Client: The target is a lipocalin-like domain-containing protein from Saprospirales: MIMKYQLILLALIALSSCQKANDKNPMLYGKWQGTEWLIMDKPSDIDASQVHFEFKEEGAYSASFGSQNQSGIWRTDKDKLYTTETGKQEIMVKLLKVDAAVLEFEMNRGGQKEILKLAKQ

The starting design is a 92-residue minibinder: DDDYFYSIVDEDRLSVKEAKNFNKLKKQARKELGFLAGMPKEEQNKLMHKSYIQLRKAAKKAKKQGKKPFSQKEKQRIFNQFLQQNYRQYLQ

Co-folded model of the target and the binder:
């Protein structure tokens, strides 16, 4: 038995696990409340203040809009936010802006471009 | 670019996998159906999305009936049929 190969295998496993460090934009961590909801680049009648998101460092998210609630897991890749609601398939939105105070999503609903703007809580 | 971005609070949202197939269906439909080029972009986008939702409903019905999943060629044919039907309604 050559114990030398067991040590090499353990080192290879450790190296591959380091590649996950870039899958969460830390600027998203925390709680967010909607401020404005645009449809086709125009203000809408939607009360964006009823929208809440929380993104947790461990990869869980929750969101609400009125009586609708969802929770699941999230990840980012550059300007893309992926969410997977528990029991459902992954969806993607575009991050137009994310900093310490402001978050802006670009979405599509029914073939129409929508932008949801949120503020850090 | 609607390829990347779907509403997080809409029951008609598309998954990442659905969005990839939707984009493939749209590109091929633009090649096969000349009327699409003549539509305002906003109206074309609504027509495309409505037609995809109708295709998805047809696929769910076929699954409930124990039928095999639609091939990509069958999906394209059905999607184009819904596009043509919805375009006729749009003209009215």
């Amino acid at each position: 038995m050559i114990m030398k190969y067991q040590l090499i295998l353990l080192a290879l496993i450790a190296l591959s696990s380091c590649q996950k460090a870039n899958d969460k934009n830390p600027m998203l961590y925390g709680k967010w409340q909607g401020t404005e909801w645009l449809i086709m680049d125009k203000p809408s009648d939607i009360d964006a203040s009823q929208v809440h998101f929380e993104f947790k460092e461990e990869g869980a998210y929750s969101a609400s809009f009125g009586s609708q609630n969802q929770s699941g897991i999230w990840r980012t890749d550059k300007d893309k936010l992926y969410t997977t609601e528990t029991g459902k398939q992954e969806i993607m939105v575009k991050l137009l802006k994310v900093d310490a105070a402001v978050l802006e999503f670009e979405m599509n609903r029914g073939g129409q471009k929508e932008i949801l703007k949120l503020a850090k809580q | 670019d609607d390829d990347y971005f779907y509403s997080i609070v809409d029951e008609d949202r598309l998954s990442v996998k659905e969005a990839k197939n939707f984009n493939k269906l749209k590109k091929q439909a633009r090649k096969e159906l000349g009327f699409l080029a003549g539509m305002p972009k906003e109206e074309q986008n609504k027509l495309m999305h409505k037609s995809y939702i109708q295709l998805r409903k047809a696929a769910k019905k076929a699954k409930k009936q124990g039928k095999k999943p639609f091939s990509q060629k069958e999906k394209q044919r059905i999607f184009n049929q819904f596009l043509q039907q919805n375009y006729r309604q749009y003209l009215q």

What does the site look like?

Consultant: It is mostly strands, with hydrophobic target residues such as F53, F65, I91 and M107 alongside charged ones such as K80 and R109. The binder meets it with its N-terminal loop, V16 in helix 1, and E42, K46 and H49 in helix 3. All structures and binding effects here are computed, not measured in a laboratory.

Client: With the starting design as the reference, what does L14P+K46P do?

Consultant: Binder L14, in the loop, grazes target I91, and K46 rests against target Q112. The variant is predicted to bind worse and has no reliable pose. Proline may disturb helix 3 or restrict the loop; the effects are not separated.

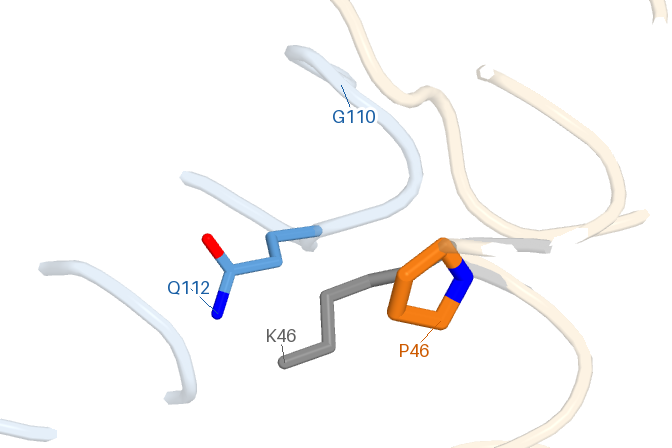
K46P overlaid on the reference pose near target G110 and Q112, with the old side chain gray, the new one orange and target residues blue. Dashes in these pictures mark polar contacts in a single prediction; only those that persist from model to model count as bonds in the text.

Client: What about D2A+D3S+S7N?

Consultant: In the binder loop, D2 and D3 brush target N108 and M92 respectively, while S7 lies against target R109. Predicted binding is reduced. The placement is uncertain, though losing two negative charges near target lysines and an arginine could contribute.

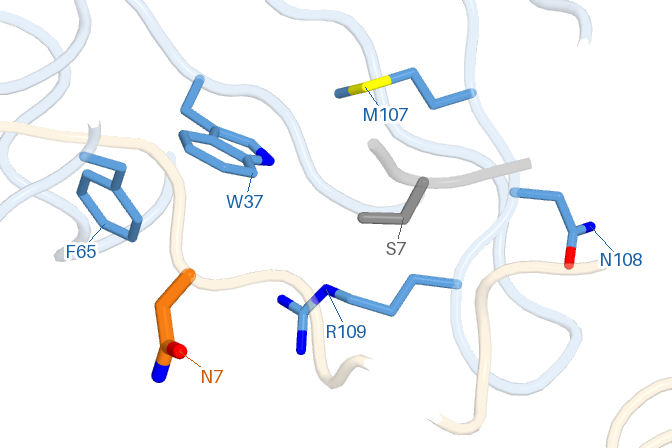
S7N overlaid on the reference pose, near target M107, N108 and R109.

Client: And R13Y alone?

Consultant: Binder R13, also in the loop, forms a salt bridge with target E85, touches I91 and sits near the like-charged K88. The change is disfavored by the calculation. No dependable pose emerges, so contacts cannot explain why.

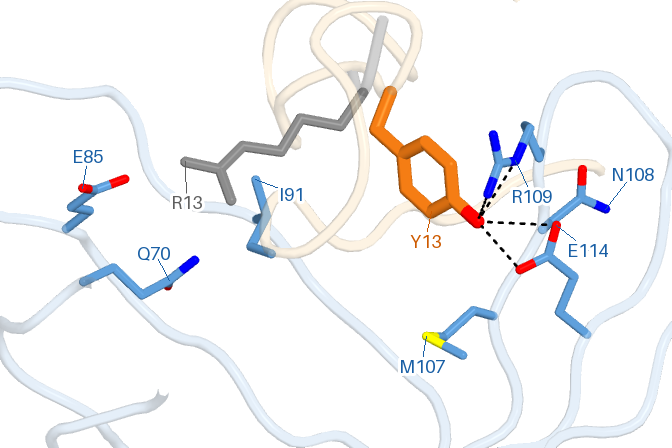
R13Y with target Q70, E85 and I91.

Client: How does F5Y+I8V+R13P fare?

Consultant: Binder F5 contacts target V93, K94, E106 and M107. I8 touches target F53 and hydrogen-bonds through its backbone to Q70, and R13 has its salt bridge. Predicted binding is essentially unchanged, so the reference stays. Y5 gains a backbone bond with target N108 and V8 keeps the old contacts, but P13 loses the bridge and S7 leaves target R109. Gains and losses may cancel.

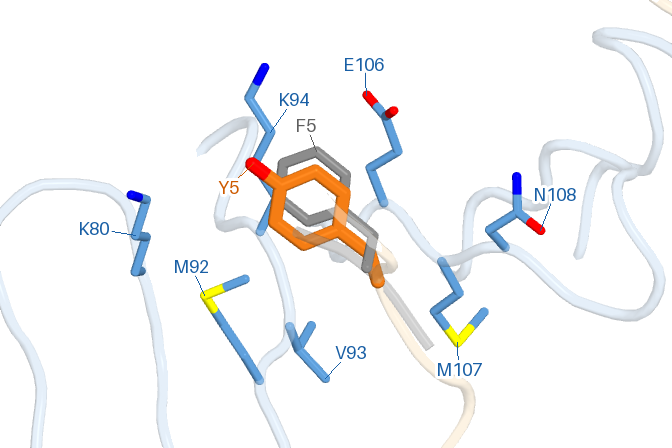
F5Y among target M92, V93, K94 and N108.

Client: What happens with I8F?

Consultant: Binder I8 has only target F53 and Q70 as partners. This variant is predicted to bind better and becomes the reference. F8 keeps both and reaches target F65, T83, I91, V93, F105 and M107. The larger ring probably fills a hydrophobic pocket that isoleucine leaves partly empty.

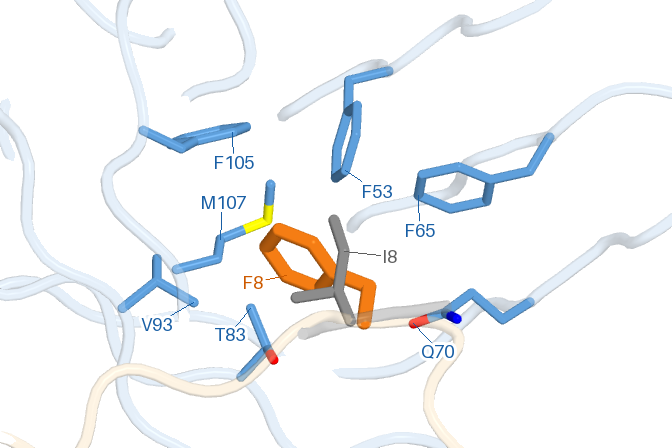
I8F among target F53, F65, V93, F105 and M107.

Client: What does D10E+R13M do?

Consultant: Binder D10 lies against target R109, and R13 pairs with target E85. Predicted binding is sharply reduced, with no trustworthy pose. Lengthening the acid or removing the positive charge might be responsible, but neither change is isolated.

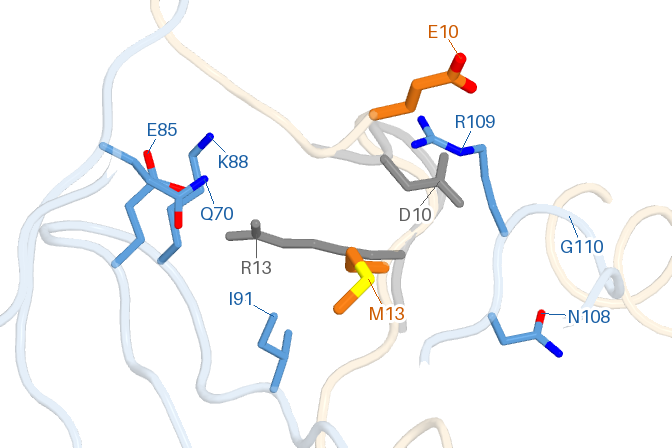
R13M and D10E overlaid on the reference pose, near target E85, K88 and R109.

Client: And Y6K+F8L+R13Y?

Consultant: Binder Y6 touches target N108, F8 occupies the pocket, and R13 bridges to target E85. The set is strongly disfavored by the calculation and cannot be placed reliably. Leucine may underfill the pocket, although R13Y is also unfavorable alone in the starting design.

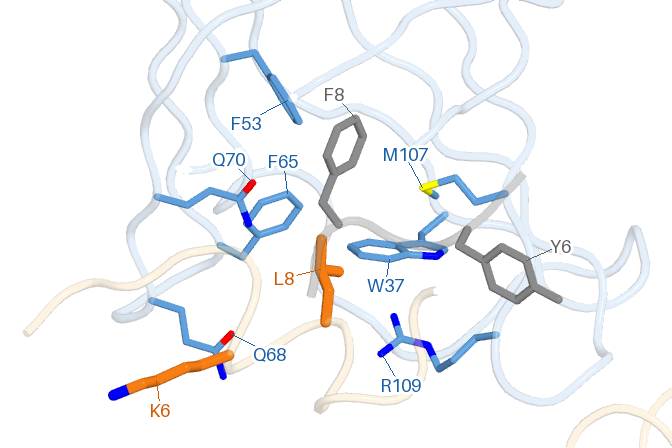
F8L and Y6K overlaid on the reference pose, near target F53, F65 and R109.

Client: How about F8Y+L14Y?

Consultant: Binder F8 sits among mostly nonpolar side chains, while L14 only skims target I91. The pair is predicted to bind much worse, without a settled pose. Burying a hydroxyl in the pocket could be costly, but the bulk at position 14 may also matter.

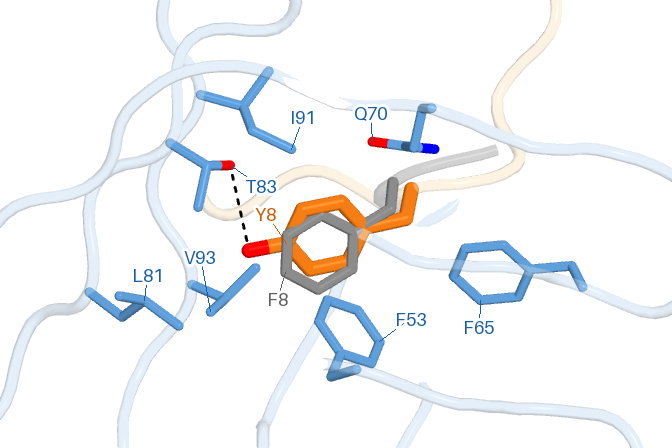
F8Y with target F53, F65, T83 and V93.

Client: What comes of D10H+E42F?

Consultant: Binder D10 contacts target R109, and E42 contacts target M40. Predicted binding is reduced. Both contacts persist and F42 adds target Q112, but binder K46 loses Q112 and V16 loses target M92. Removing a negative charge beside the arginine, or displacing K46, may outweigh the added packing.

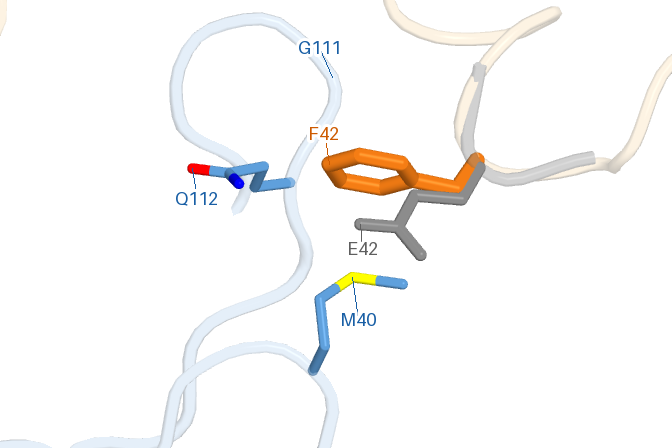
E42F with target M40, G111 and Q112.

Client: And the round with Y6V+R13Y+H49Y?

Consultant: Binder Y6 touches target N108, R13 lies by target E85, K88 and I91, and H49 covers target G110 and G111. Predicted binding is improved, and all three changes join F8 in the reference. V6 meets target I91 and forms a backbone hydrogen bond with M92. Y13 rests on target K88 and I91, Y49 stays on the glycines, and binder D3 gains a salt bridge with target K80.

Valine's preference for an extended backbone may help it pair with the target strand, and tyrosine avoids repulsion from K88. Since R13Y alone is disfavored earlier, context seems to matter, and no single change earns the credit.

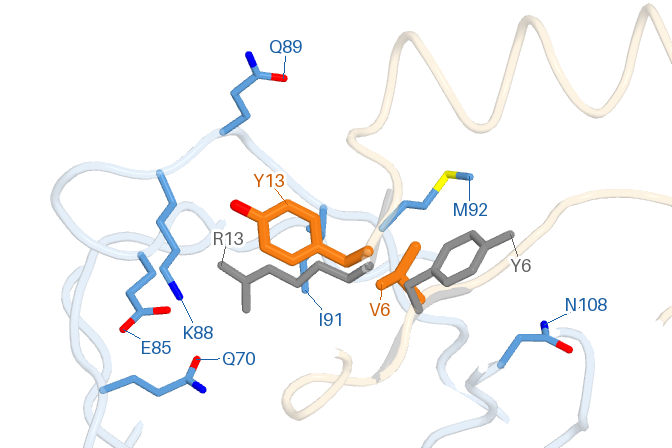
Y6V and R13Y with target K88, I91, M92 and N108.

Client: What does F5L+F8K give?

Consultant: Binder F5 now contacts target K80, M92, V93 and K94 and bonds through its backbone to N108; F8 fills the pocket. The variant is predicted to bind far worse and has no reliable placement. Putting a charge in a hydrophobic pocket is a plausible cause, though F5L may contribute.

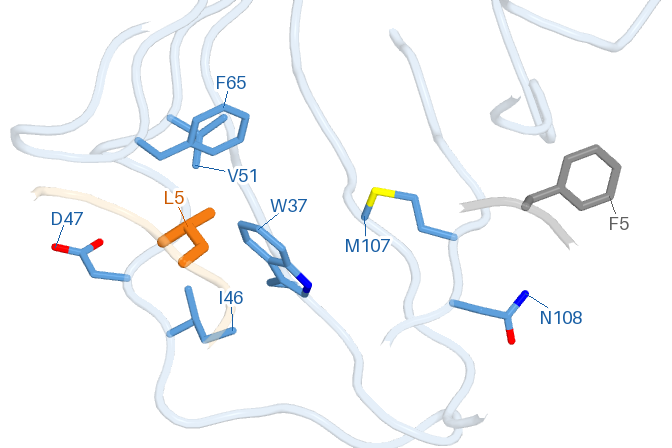
F5L overlaid on the reference pose, near target F65, M107 and N108.

Client: What about F5V+V6L+V9T?

Consultant: Binder F5 and V6 lie along the target strand around M92, and V9 touches target W37 and F65. The calculation strongly disfavors this set, leaving the pose unresolved. Reshaping three side chains may spoil the loop's fit.

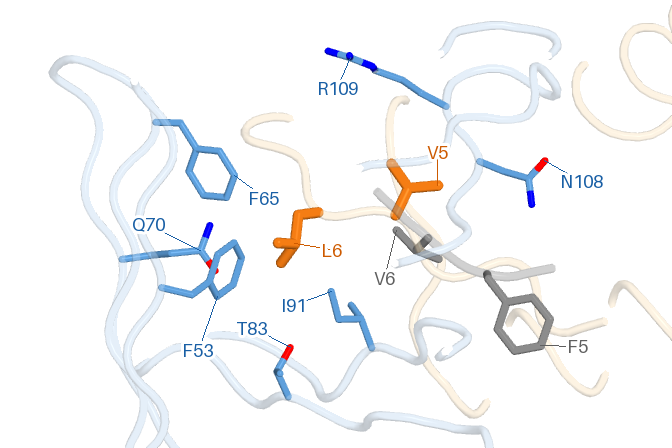
F5V and V6L overlaid on the reference pose, near target F65, I91 and N108.

Client: And F5Y+S7D+E42A?

Consultant: Binder F5 and S7 both form backbone bonds with target N108. S7 also touches target M107, and E42 meets target M40. Predicted binding is greatly reduced. Without a credible pose, contacts cannot identify the cause.

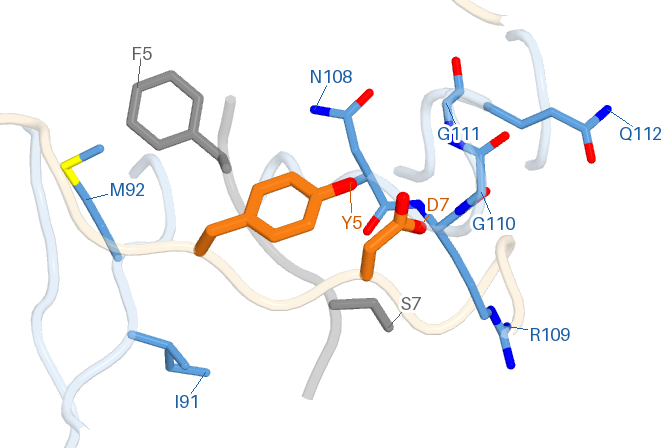
F5Y and S7D overlaid on the reference pose, near target M92, N108 and R109.

Client: How does D10I+Y13R do?

Consultant: Binder D10 adjoins target R109, and Y13 lies on target K88 and I91. The pair is predicted to bind much worse, with its position uncertain. It removes an acid near one positive target residue and restores a positive charge near another, so electrostatics may be to blame.

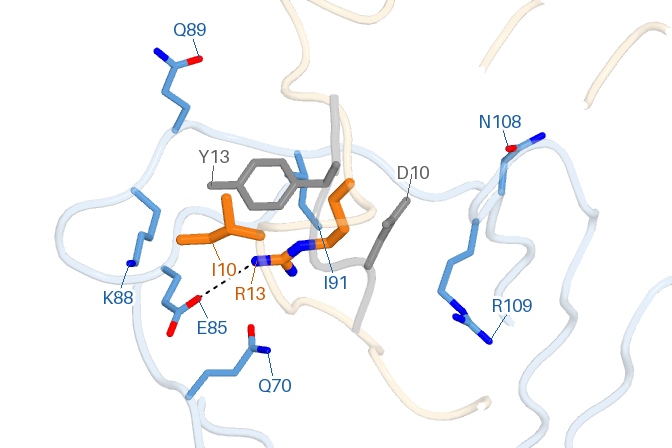
Y13R and D10I with target E85, K88, I91 and R109.

Client: What of V9I+D10N+Y49H?

Consultant: Binder V9 contacts target W37 and F65, D10 contacts target R109, and Y49 covers the target glycines. This is heavily disfavored by the calculation, and no clear pose results. Every replacement of D10 so far accompanies a setback, glutamate included, suggesting that both length and charge matter, though none is tested alone.

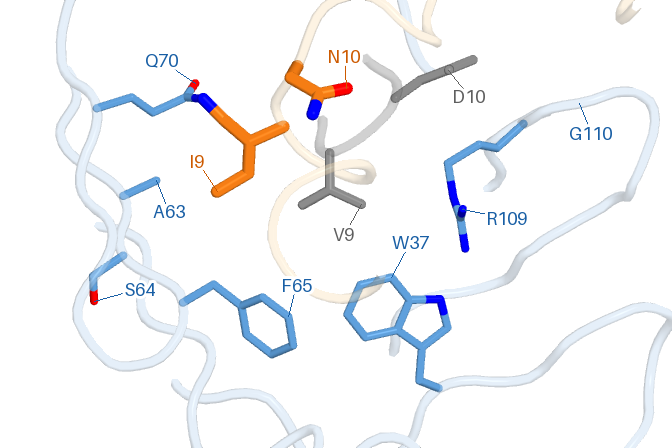
V9I and D10N with target W37, F65, R109 and G110.

Client: And F5Y by itself?

Consultant: Binder F5 sits against target K80, M92, V93 and K94. Predicted binding is sharply reduced, with no dependable pose. The earlier neutral round also includes F5Y, so the hydroxyl may be tolerated in one arrangement of the loop but not in this one.

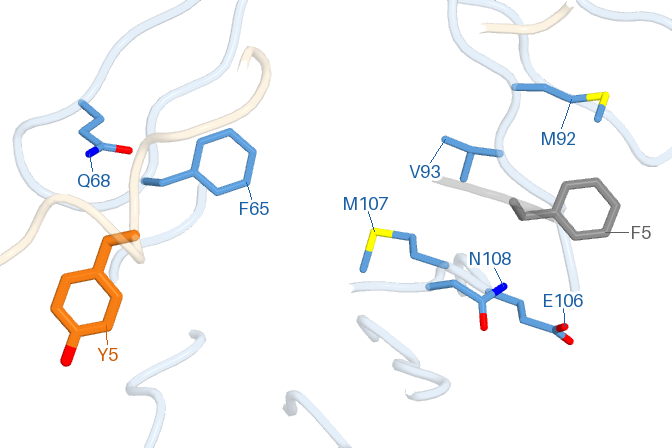
F5Y overlaid on the reference pose, near target M92, V93 and N108.

Client: What does F8S do?

Consultant: Binder F8 nestles among target F53, F65, F105 and their neighbors. The variant is predicted to bind far worse and cannot be positioned with confidence. Small, polar serine presumably leaves the pocket empty.

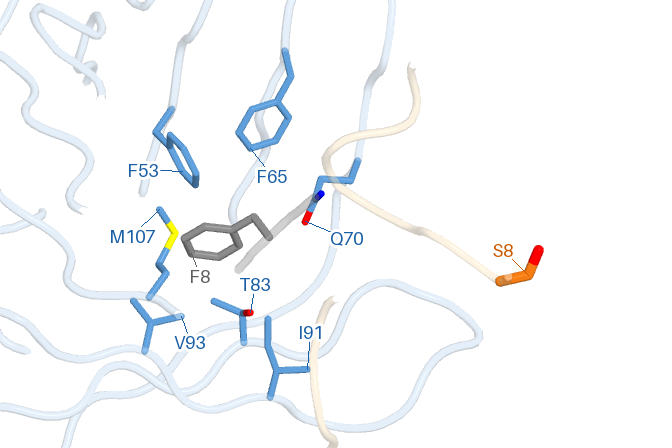
F8S with target F53, F65, I91 and M107.

Client: How about V9Q+L14I?

Consultant: Binder V9 touches target W37 and F65, and L14 hardly reaches target I91. Predicted binding is greatly improved, making this the reference. Q9 keeps target F65 and trades W37 for R109, while I14 has no persistent target contact. Binder S7 also meets R109, and D10 hydrogen-bonds to the backbone of target G110. Glutamine's length and polar tip may suit the pocket's rim, but I14 could help indirectly by shaping the loop.

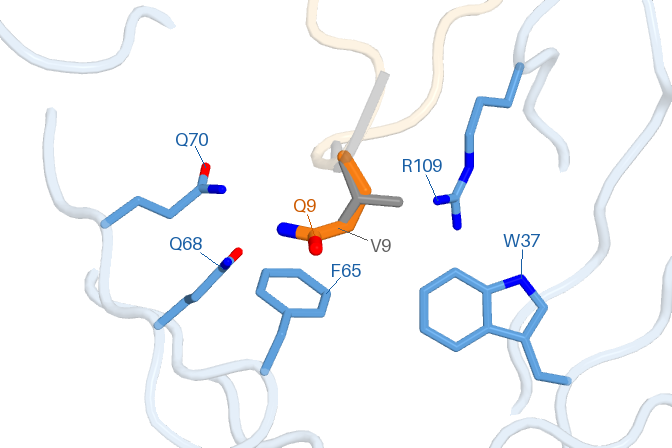
V9Q with target W37, F65 and R109.

Client: Which design is best overall?

Consultant: This one, carrying Y6V+I8F+V9Q+R13Y+L14I+H49Y. It is predicted to bind far better than the start, with a confidently modelled interface: DDDYFVSFQDEDYISVKEAKNFNKLKKQARKELGFLAGMPKEEQNKLMYKSYIQLRKAAKKAKKQGKKPFSQKEKQRIFNQFLQQNYRQYLQ

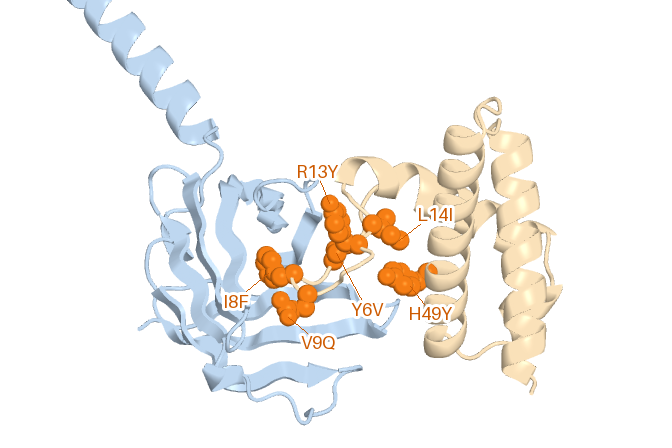
The final complex, with the target pale blue, the binder pale orange and side chains that differ from the start as orange spheres.

Client: So what does this target want from a binder?

Consultant: The predictions most clearly favor phenylalanine at binder position 8, in the hydrophobic pocket, and at position 5, against the target strand. Backbone bonds from binder F5, V6, S7 and V16 to target N108, M92 and E90 appear to hold this stretch in place. With less direct evidence, they favor valine at 6, glutamine at 9, aspartates at 3 and 10 beside target K80 and R109, and tyrosines at 13 and 49 against target loops.

They argue against serine at binder position 8 and, once the loop is arranged this way, tyrosine at 5. Judging only from combined changes, also avoid leucine, tyrosine or lysine at 8, replacing D10, and prolines at 14 and 46.